# A helical minibinder against a RimI-like acetylase

The target is a ribosomal protein S18 acetylase RimI-like enzyme from Actinomycetes, or possibly one domain of it.

Target sequence: MKIRPAVVADADALAEVHVLGWQAAYRGMMPQEYLDGLSVADRADGWRNWLTTIQPPQAILVLDPGVAGFVTVGADDEEPGVGRVYAIYVRPGSWGQGRGQALMAAGVRQLALPGLGFSEATLWVLEANVRARRFYEAAGWFADGGMLVDESRGFPLEEIRYRRRL

Starting binder, 85 residues: SLREAVEALTDDELEELHAAVKAFLYAFFGFYERVKKRAEGGDGDAQELFAVMKRINDLMLRLRRELRAALYKRVREAEARGERR

Here is the predicted structure of the unmutated complex.
């Protein structure tokens, strides 16, 4: 089990992990028709674009072999001096054996690099996603009281912010 | 105001109505999206239907925001009174 920076050739695998991860993680938490309509091809284009334009402090790390999972990190756009974990997913068939924990640890190490100047990091999680919240709490994150309702898709998604020191 | 009317609900009414409105929005999504796509494609009947559906969806989102705000306020007030001991 090895974690490495993503390369442009990973874009299709990243898109697949992203779509499968959403469909598995968010079943019962979003309208099913929305989840069923997610497009790997559309996501692959987005990943390819990001990988070709990515700049520090942004980083995309993948879990080998076969891109079994990924973590994305960078700056928190709303708080200067704060990092953010943007996303973390493991292929549904690859859950367990500490893969999520290893990806989170690598993401946190990436954000803690001395040259970045981050003293803490945030992430956002669906309030209803109890499994993910337990995972983040076990990894040293705490709910800090931040709340957001994303209505951009025409239905509400209630998110809460977690925080940790780096 | 809508805020005042919502805050006058009992705890049970507030919880039940919030759940019902959220369930409506989730069930409505598939129909909303299909009609929206046909309207964007130039179907005139779909454009008329979508105008109504959009207004319904926007009002339901507004109502849910007020219901959630009231629920959150009830929790904070109960914590301040120590009713969660």

The site spans target strands bearing M147, V149, E158 and I160, and the connecting loop, with E151, G154, F155 and P156. Target E127 lies to one side, and a loop and helix running from M29 to Y34 to the other. The binder faces this surface with its helices 2 and 3.

Nothing here is measured: all structures and effects on binding are computed predictions. Each step edits the best design so far and is compared with it.

## The target's strands and adjoining loops

Step 1 places R64→F on the binder, and predicted binding rises far above that of the start. In helix 3, the arginine lies against target P156 and forms a salt bridge with E158. The phenylalanine gives up that charge pairing and covers target V149, P156 and E158, while binder H18 gains a hydrogen bond to target E158 and binder R68 reaches target M147. A broad nonpolar ring probably suits the valine and proline better than a flexible, charged chain does. The edit is carried forward.

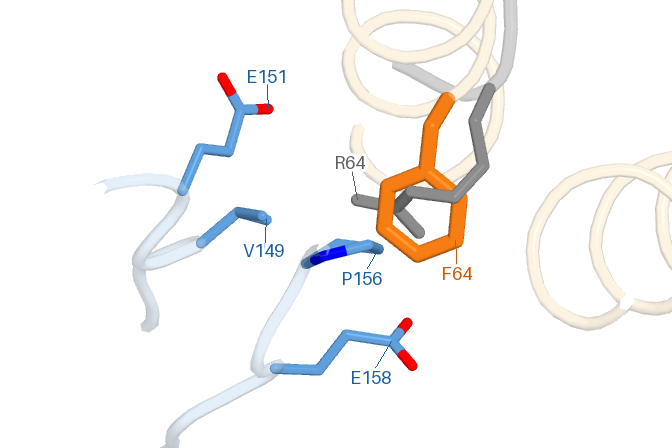
Binder R64→F, with the old side chain in gray, the new one in orange, and target V149, E151, P156 and E158 in blue. Only one of the repeated predictions is pictured each time, with dashes for its possible hydrogen bonds; the text goes by what most predictions agree on, which may be fewer bonds.

In step 2, the Y26→W + F64→L variant is predicted to be a far weaker binder than the best design so far. Binder Y26, in helix 2, nestles among target M29, M30, P31, F155 and P156, hydrogen bonding to the backbones of M29 and P156. The variant cannot be placed reliably on the target, so its contacts are unknown. Tryptophan is bulkier and lacks the hydroxyl, and leucine offers less surface than phenylalanine; either could be responsible. Neither is kept.

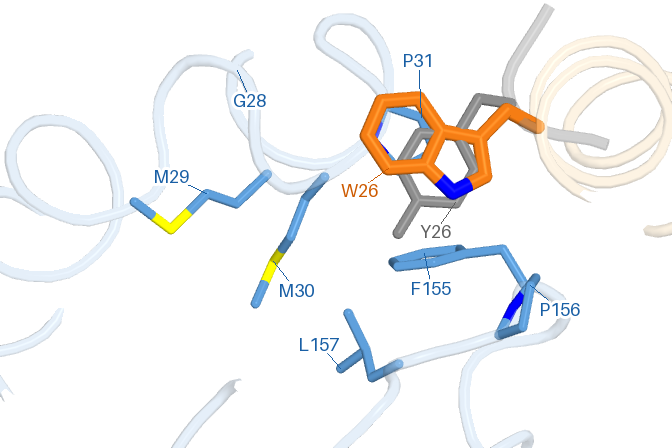
Binder Y26→W among target M29, M30, P31, F155 and P156.

## Along helices 2 and 3

Step 3 is A69→P, and one would expect this variant to bind about as tightly as the best design so far. The alanine, in helix 3, has no lasting contact, whereas proline touches target M147. Binder K22 also settles against target E158, and binder Y72 against target I160. The added contacts bring no evident benefit, perhaps because proline also tends to strain a helix. Alanine stays.

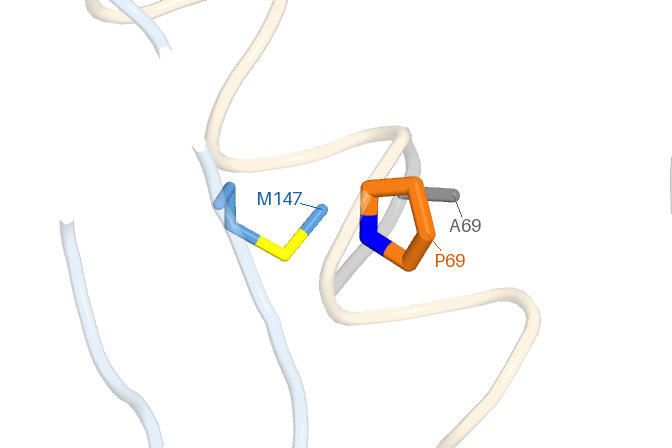
Binder A69→P beside target M147.

In step 4, R76→V leaves the design an equally good binder in the prediction. Neither side chain, far along helix 3, holds a steady contact with the target in this comparison, which may be why trading a long, charged residue for a short, nonpolar one matters little. The arginine is retained.

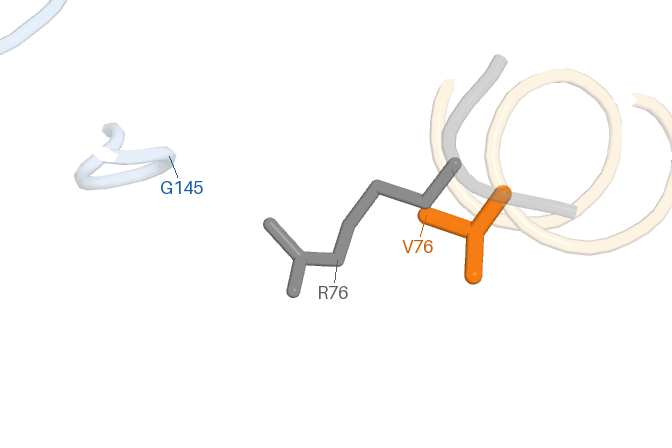
Binder R76→V near target G145.

With L61→N in step 5, the modelled binder appears to hold the target less tightly. The leucine in helix 3 rests against target E151, but asparagine only grazes E151 and P156. Binder N57 also loses its hydrogen bond to the backbone of target G154, although binder F29 now touches that glycine. A small polar amide probably fills the space beside this loop less well than a nonpolar chain. The edit is dropped.

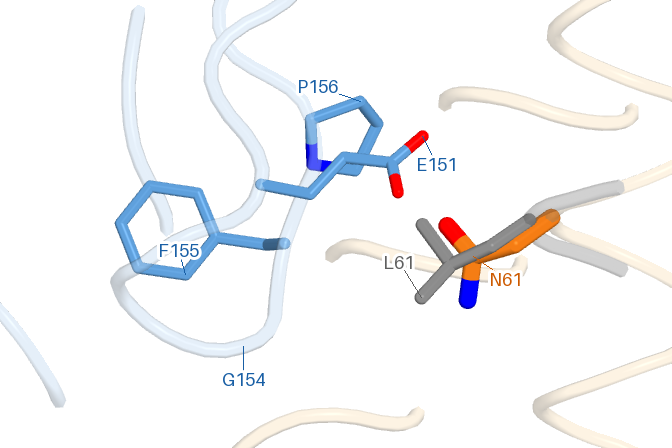
Binder L61→N with target E151, G154, F155 and P156.

In step 6, the F29→M + Y72→N change lowers the binder's predicted affinity. In helix 2, methionine keeps the phenylalanine's contacts with target P31, Y34 and F155 and adds E33. In helix 3, the tyrosine lies on target M147 and hydrogen bonds to the backbone of G145, whereas asparagine scarcely reaches M147. Binder Y26 also loses its packing against target M29, and binder N57 its bond to target G154. Removing either ring could account for the decline, and both edits are set aside.

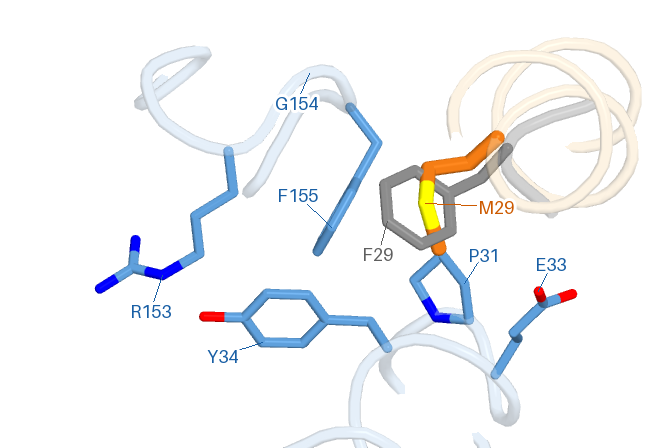
Binder F29→M with target P31, E33, Y34 and F155.

Step 7 puts R55→E on the binder, and computed binding stays level. This helix 3 position makes no stable contact with the target before or after, so even a charge reversal seems to go unfelt at the interface. It is not adopted.

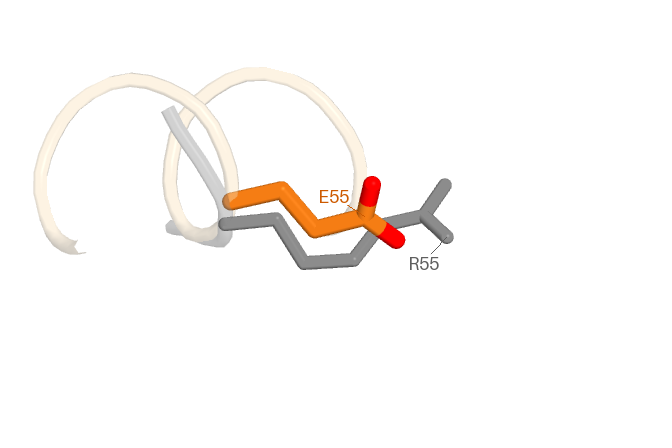
Binder R55→E, with no target residue close enough to be drawn.

## Helix 3 and the target's glutamates

The R68→A + A69→P variant of step 8, set against the best design so far, is a stronger binder in the prediction. Binder R68 forms salt bridges with target E127 and E158 and lies across M147, V149 and E158. Alanine touches only target E158, while the proline meets target M147. Binder H18, F29 and Y72 gain packing against target E158, G154 and I160, respectively; binder Y26 loses its packing against target M29, and binder N57 its bond to target G154.

Because the proline alone changes little in step 3, the gain points to R68→A, by itself or in concert with the proline. A small residue may let the helix seat more comfortably, and exposed salt bridges often barely repay the cost of shedding water. Both edits are carried forward.

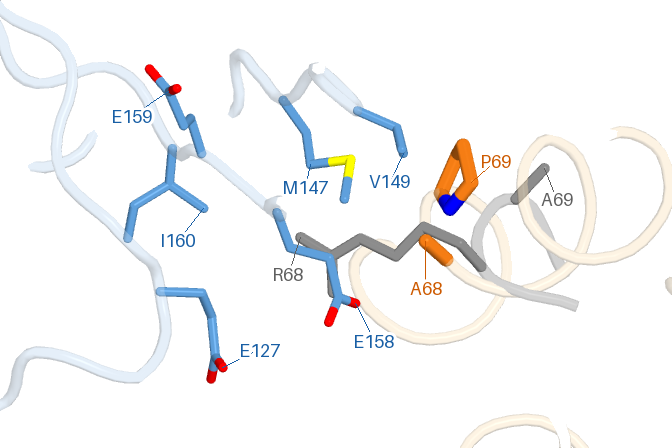
Binder R68→A + A69→P with target E127, M147, V149, E158 and I160.

Step 9 makes R65→K, and the variant is expected to bind about as tightly as the best design so far. Lysine preserves the arginine's packing and salt bridge with target E151 and also touches V149, while binder R76 reaches target A143. Either positive side chain seems able to serve this glutamate. Arginine remains.

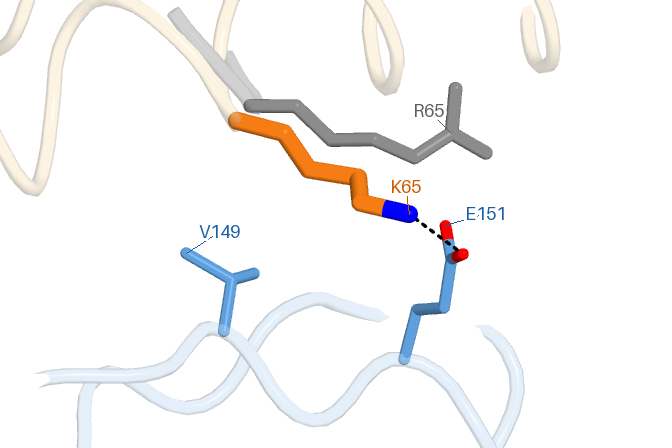
Binder R65→K with target V149 and E151.

In step 10, L71→R makes the design a stronger predicted binder. The leucine has no regular partner on the target, but the longer arginine forms a salt bridge with target E127. Binder Y72 gains a contact with that glutamate too, and binder R76 with target A143. The likely benefit is a positive partner for target E127, which has lacked one on the binder since step 8, supplied while position 68 stays small. The edit is kept.

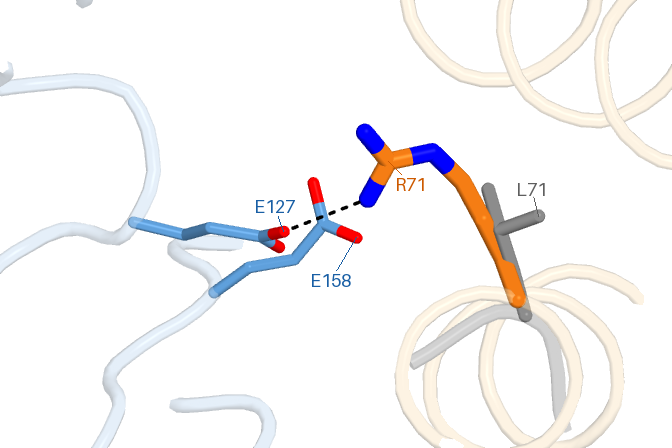
Binder L71→R with target E127 and E158.

## Around the target's connecting loop and the binder's helices

With F31→P in step 11, the modelled binder appears to hold the target just as tightly. Binder position 31, in helix 2, has no persistent target contact with either residue. Proline can disrupt a helix, but no cost to binding shows in this prediction. The phenylalanine stays.

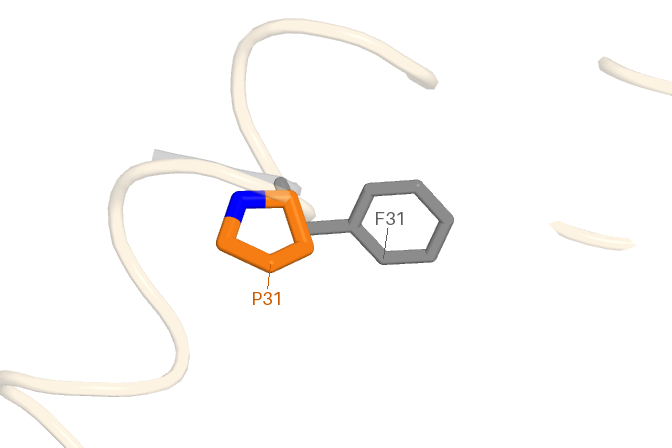
Binder F31→P, with no target residue near enough to show.

In step 12, the L59→D change leaves predicted affinity essentially unaltered. Neither leucine nor aspartate engages the target from this spot on helix 3, which probably explains the tolerance of a new negative charge. The edit is not taken up.

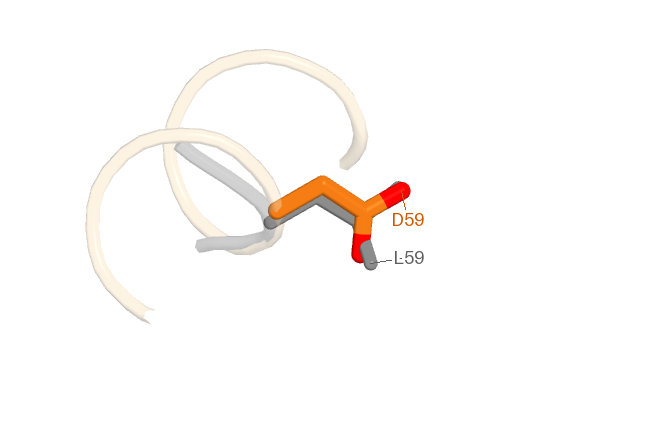
Binder L59→D, with no target residue within drawing distance.

Step 13 places L25→Y on the binder, and predicted binding goes down. The leucine in helix 2 sits against target P156, and tyrosine extends that contact to F155. Its binder neighbor Y26, however, loses its packing against target F155 and P156 and its hydrogen bond to the P156 backbone, instead touching target G28 and bonding to that backbone. The larger ring seems to displace Y26, gaining a contact at its neighbor's expense. Leucine is retained.

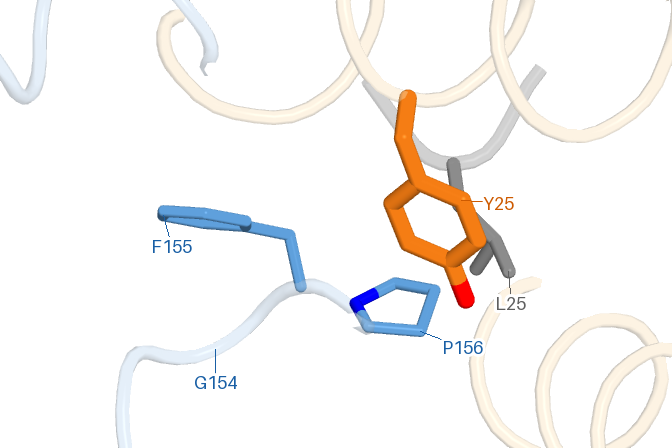
Binder L25→Y with target G154, F155 and P156.

The K22→N + R65→Y variant of step 14 is computed to be a much weaker binder than the best design so far. Binder K22, in helix 2, forms a salt bridge with target E158, while the shorter asparagine merely brushes target P156. At binder position 65, tyrosine lies against target V149 and E151 and replaces the salt bridge to E151 with a hydrogen bond. Withdrawing positive charge from this acidic surface is a plausible cause, though each edit's share is unknown. Neither is kept.

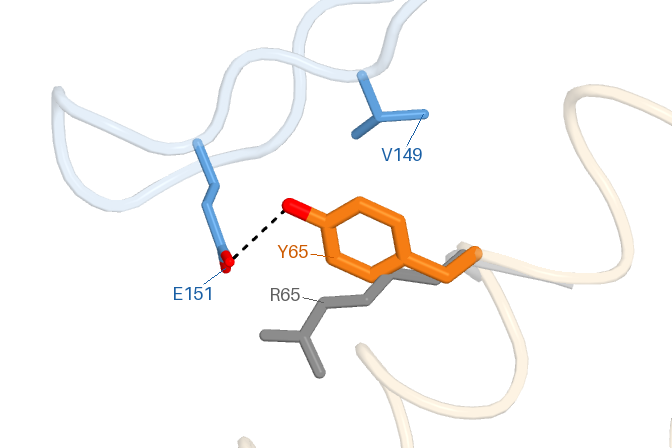
Binder R65→Y with target V149 and E151.

## The flanks of the site

Step 15 combines L61→M + Y72→H, and one would expect binding about as tight as that of the best design so far. Methionine touches target E151 and P156 just as leucine does, consistent with a preference for a nonpolar chain here. Histidine keeps the tyrosine's contacts with target M147 and I160 but not E127 and G145. Binder P69 also leaves target M147, and binder R76 loses a hydrogen bond to the backbone of target A143. The preserved packing may be what matters most. The pair is not adopted.

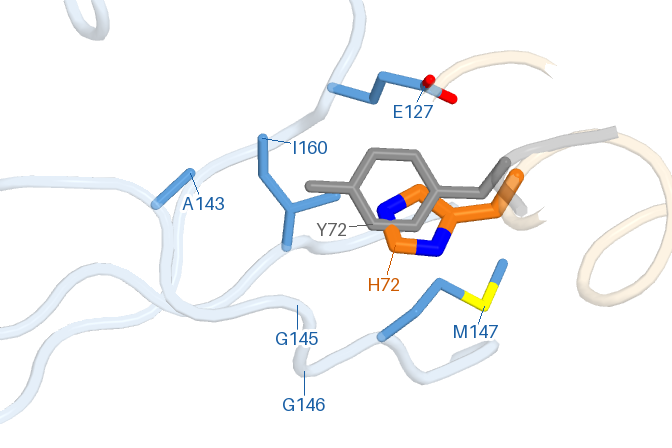
Binder Y72→H with target E127, G145, M147 and I160.

In step 16, F29→L + R71→I leaves a far weaker binder in the prediction. Leucine retains the phenylalanine's contacts with target P31 and F155 but misses Y34 and G154, and isoleucine offers nothing in place of the salt bridge to target E127. Binder R34 also loses its salt bridge to target E33, and binder R65 and Y72 their packing against target E151 and E127, respectively. Step 10 suggests that losing the arginine contributes, and the smaller residue at 29 may add to the cost. Both edits are discarded.

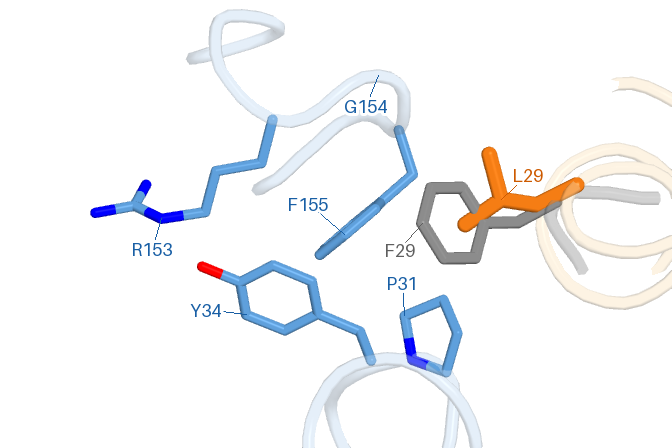
Binder F29→L with target P31, Y34, G154 and F155.

With A68→S + Y72→F in step 17, the modelled binder appears to bind just as tightly. Serine stays against target E158 and adds a hydrogen bond to it. Phenylalanine still covers target G145, M147 and I160 but loses E127. Binder P69 parts from target M147, and binder R76 from target A143. A small residue at 68 and a ring at 72 seem sufficient, although opposing effects could be cancelling. Neither edit is carried forward.

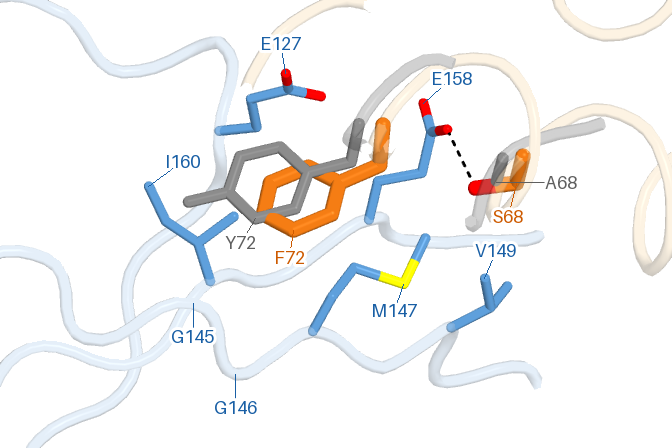
Binder A68→S + Y72→F with target E127, G145, M147, E158 and I160.

## The interface as a whole

The best design overall is that of step 10, carrying R64→F + R68→A + A69→P + L71→R. It is predicted to bind far better than the start, and its interface is modelled with confidence.

Final sequence: SLREAVEALTDDELEELHAAVKAFLYAFFGFYERVKKRAEGGDGDAQELFAVMKRINDLMLRLFRELAPARYKRVREAEARGERR

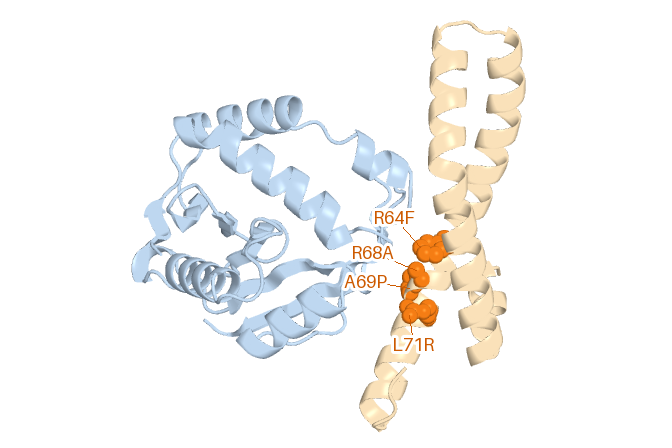
The whole final complex, with the target in pale blue, the binder in pale orange and the side chains that differ from the start as orange spheres.

The predictions favor a nonpolar center bordered by positive charges. On helix 3, the clearest preferences are for phenylalanine at 64, over target V149 and P156, and arginine at 71, paired with target E127. Binder position 68 does better small, as tested alongside proline at 69. Position 61 appears to suit leucine or methionine, and 65 takes either arginine or lysine opposite target E151.

Paired edits support the rest less directly. They favor keeping binder Y26 between the target loops, binder F29 against target P31, Y34 and F155, binder K22 opposite target E158, and a ring at binder 72 over target M147 and I160.

The predictions argue against a bulky ring at binder position 25, arginine at 64 or 68, asparagine at 61, and combinations that shrink the interface rings or remove the positive charges at 22, 65 and 71. The edits tried at binder 31, 55, 59 and 76, none of which makes a lasting contact with the target, offer no predicted gain.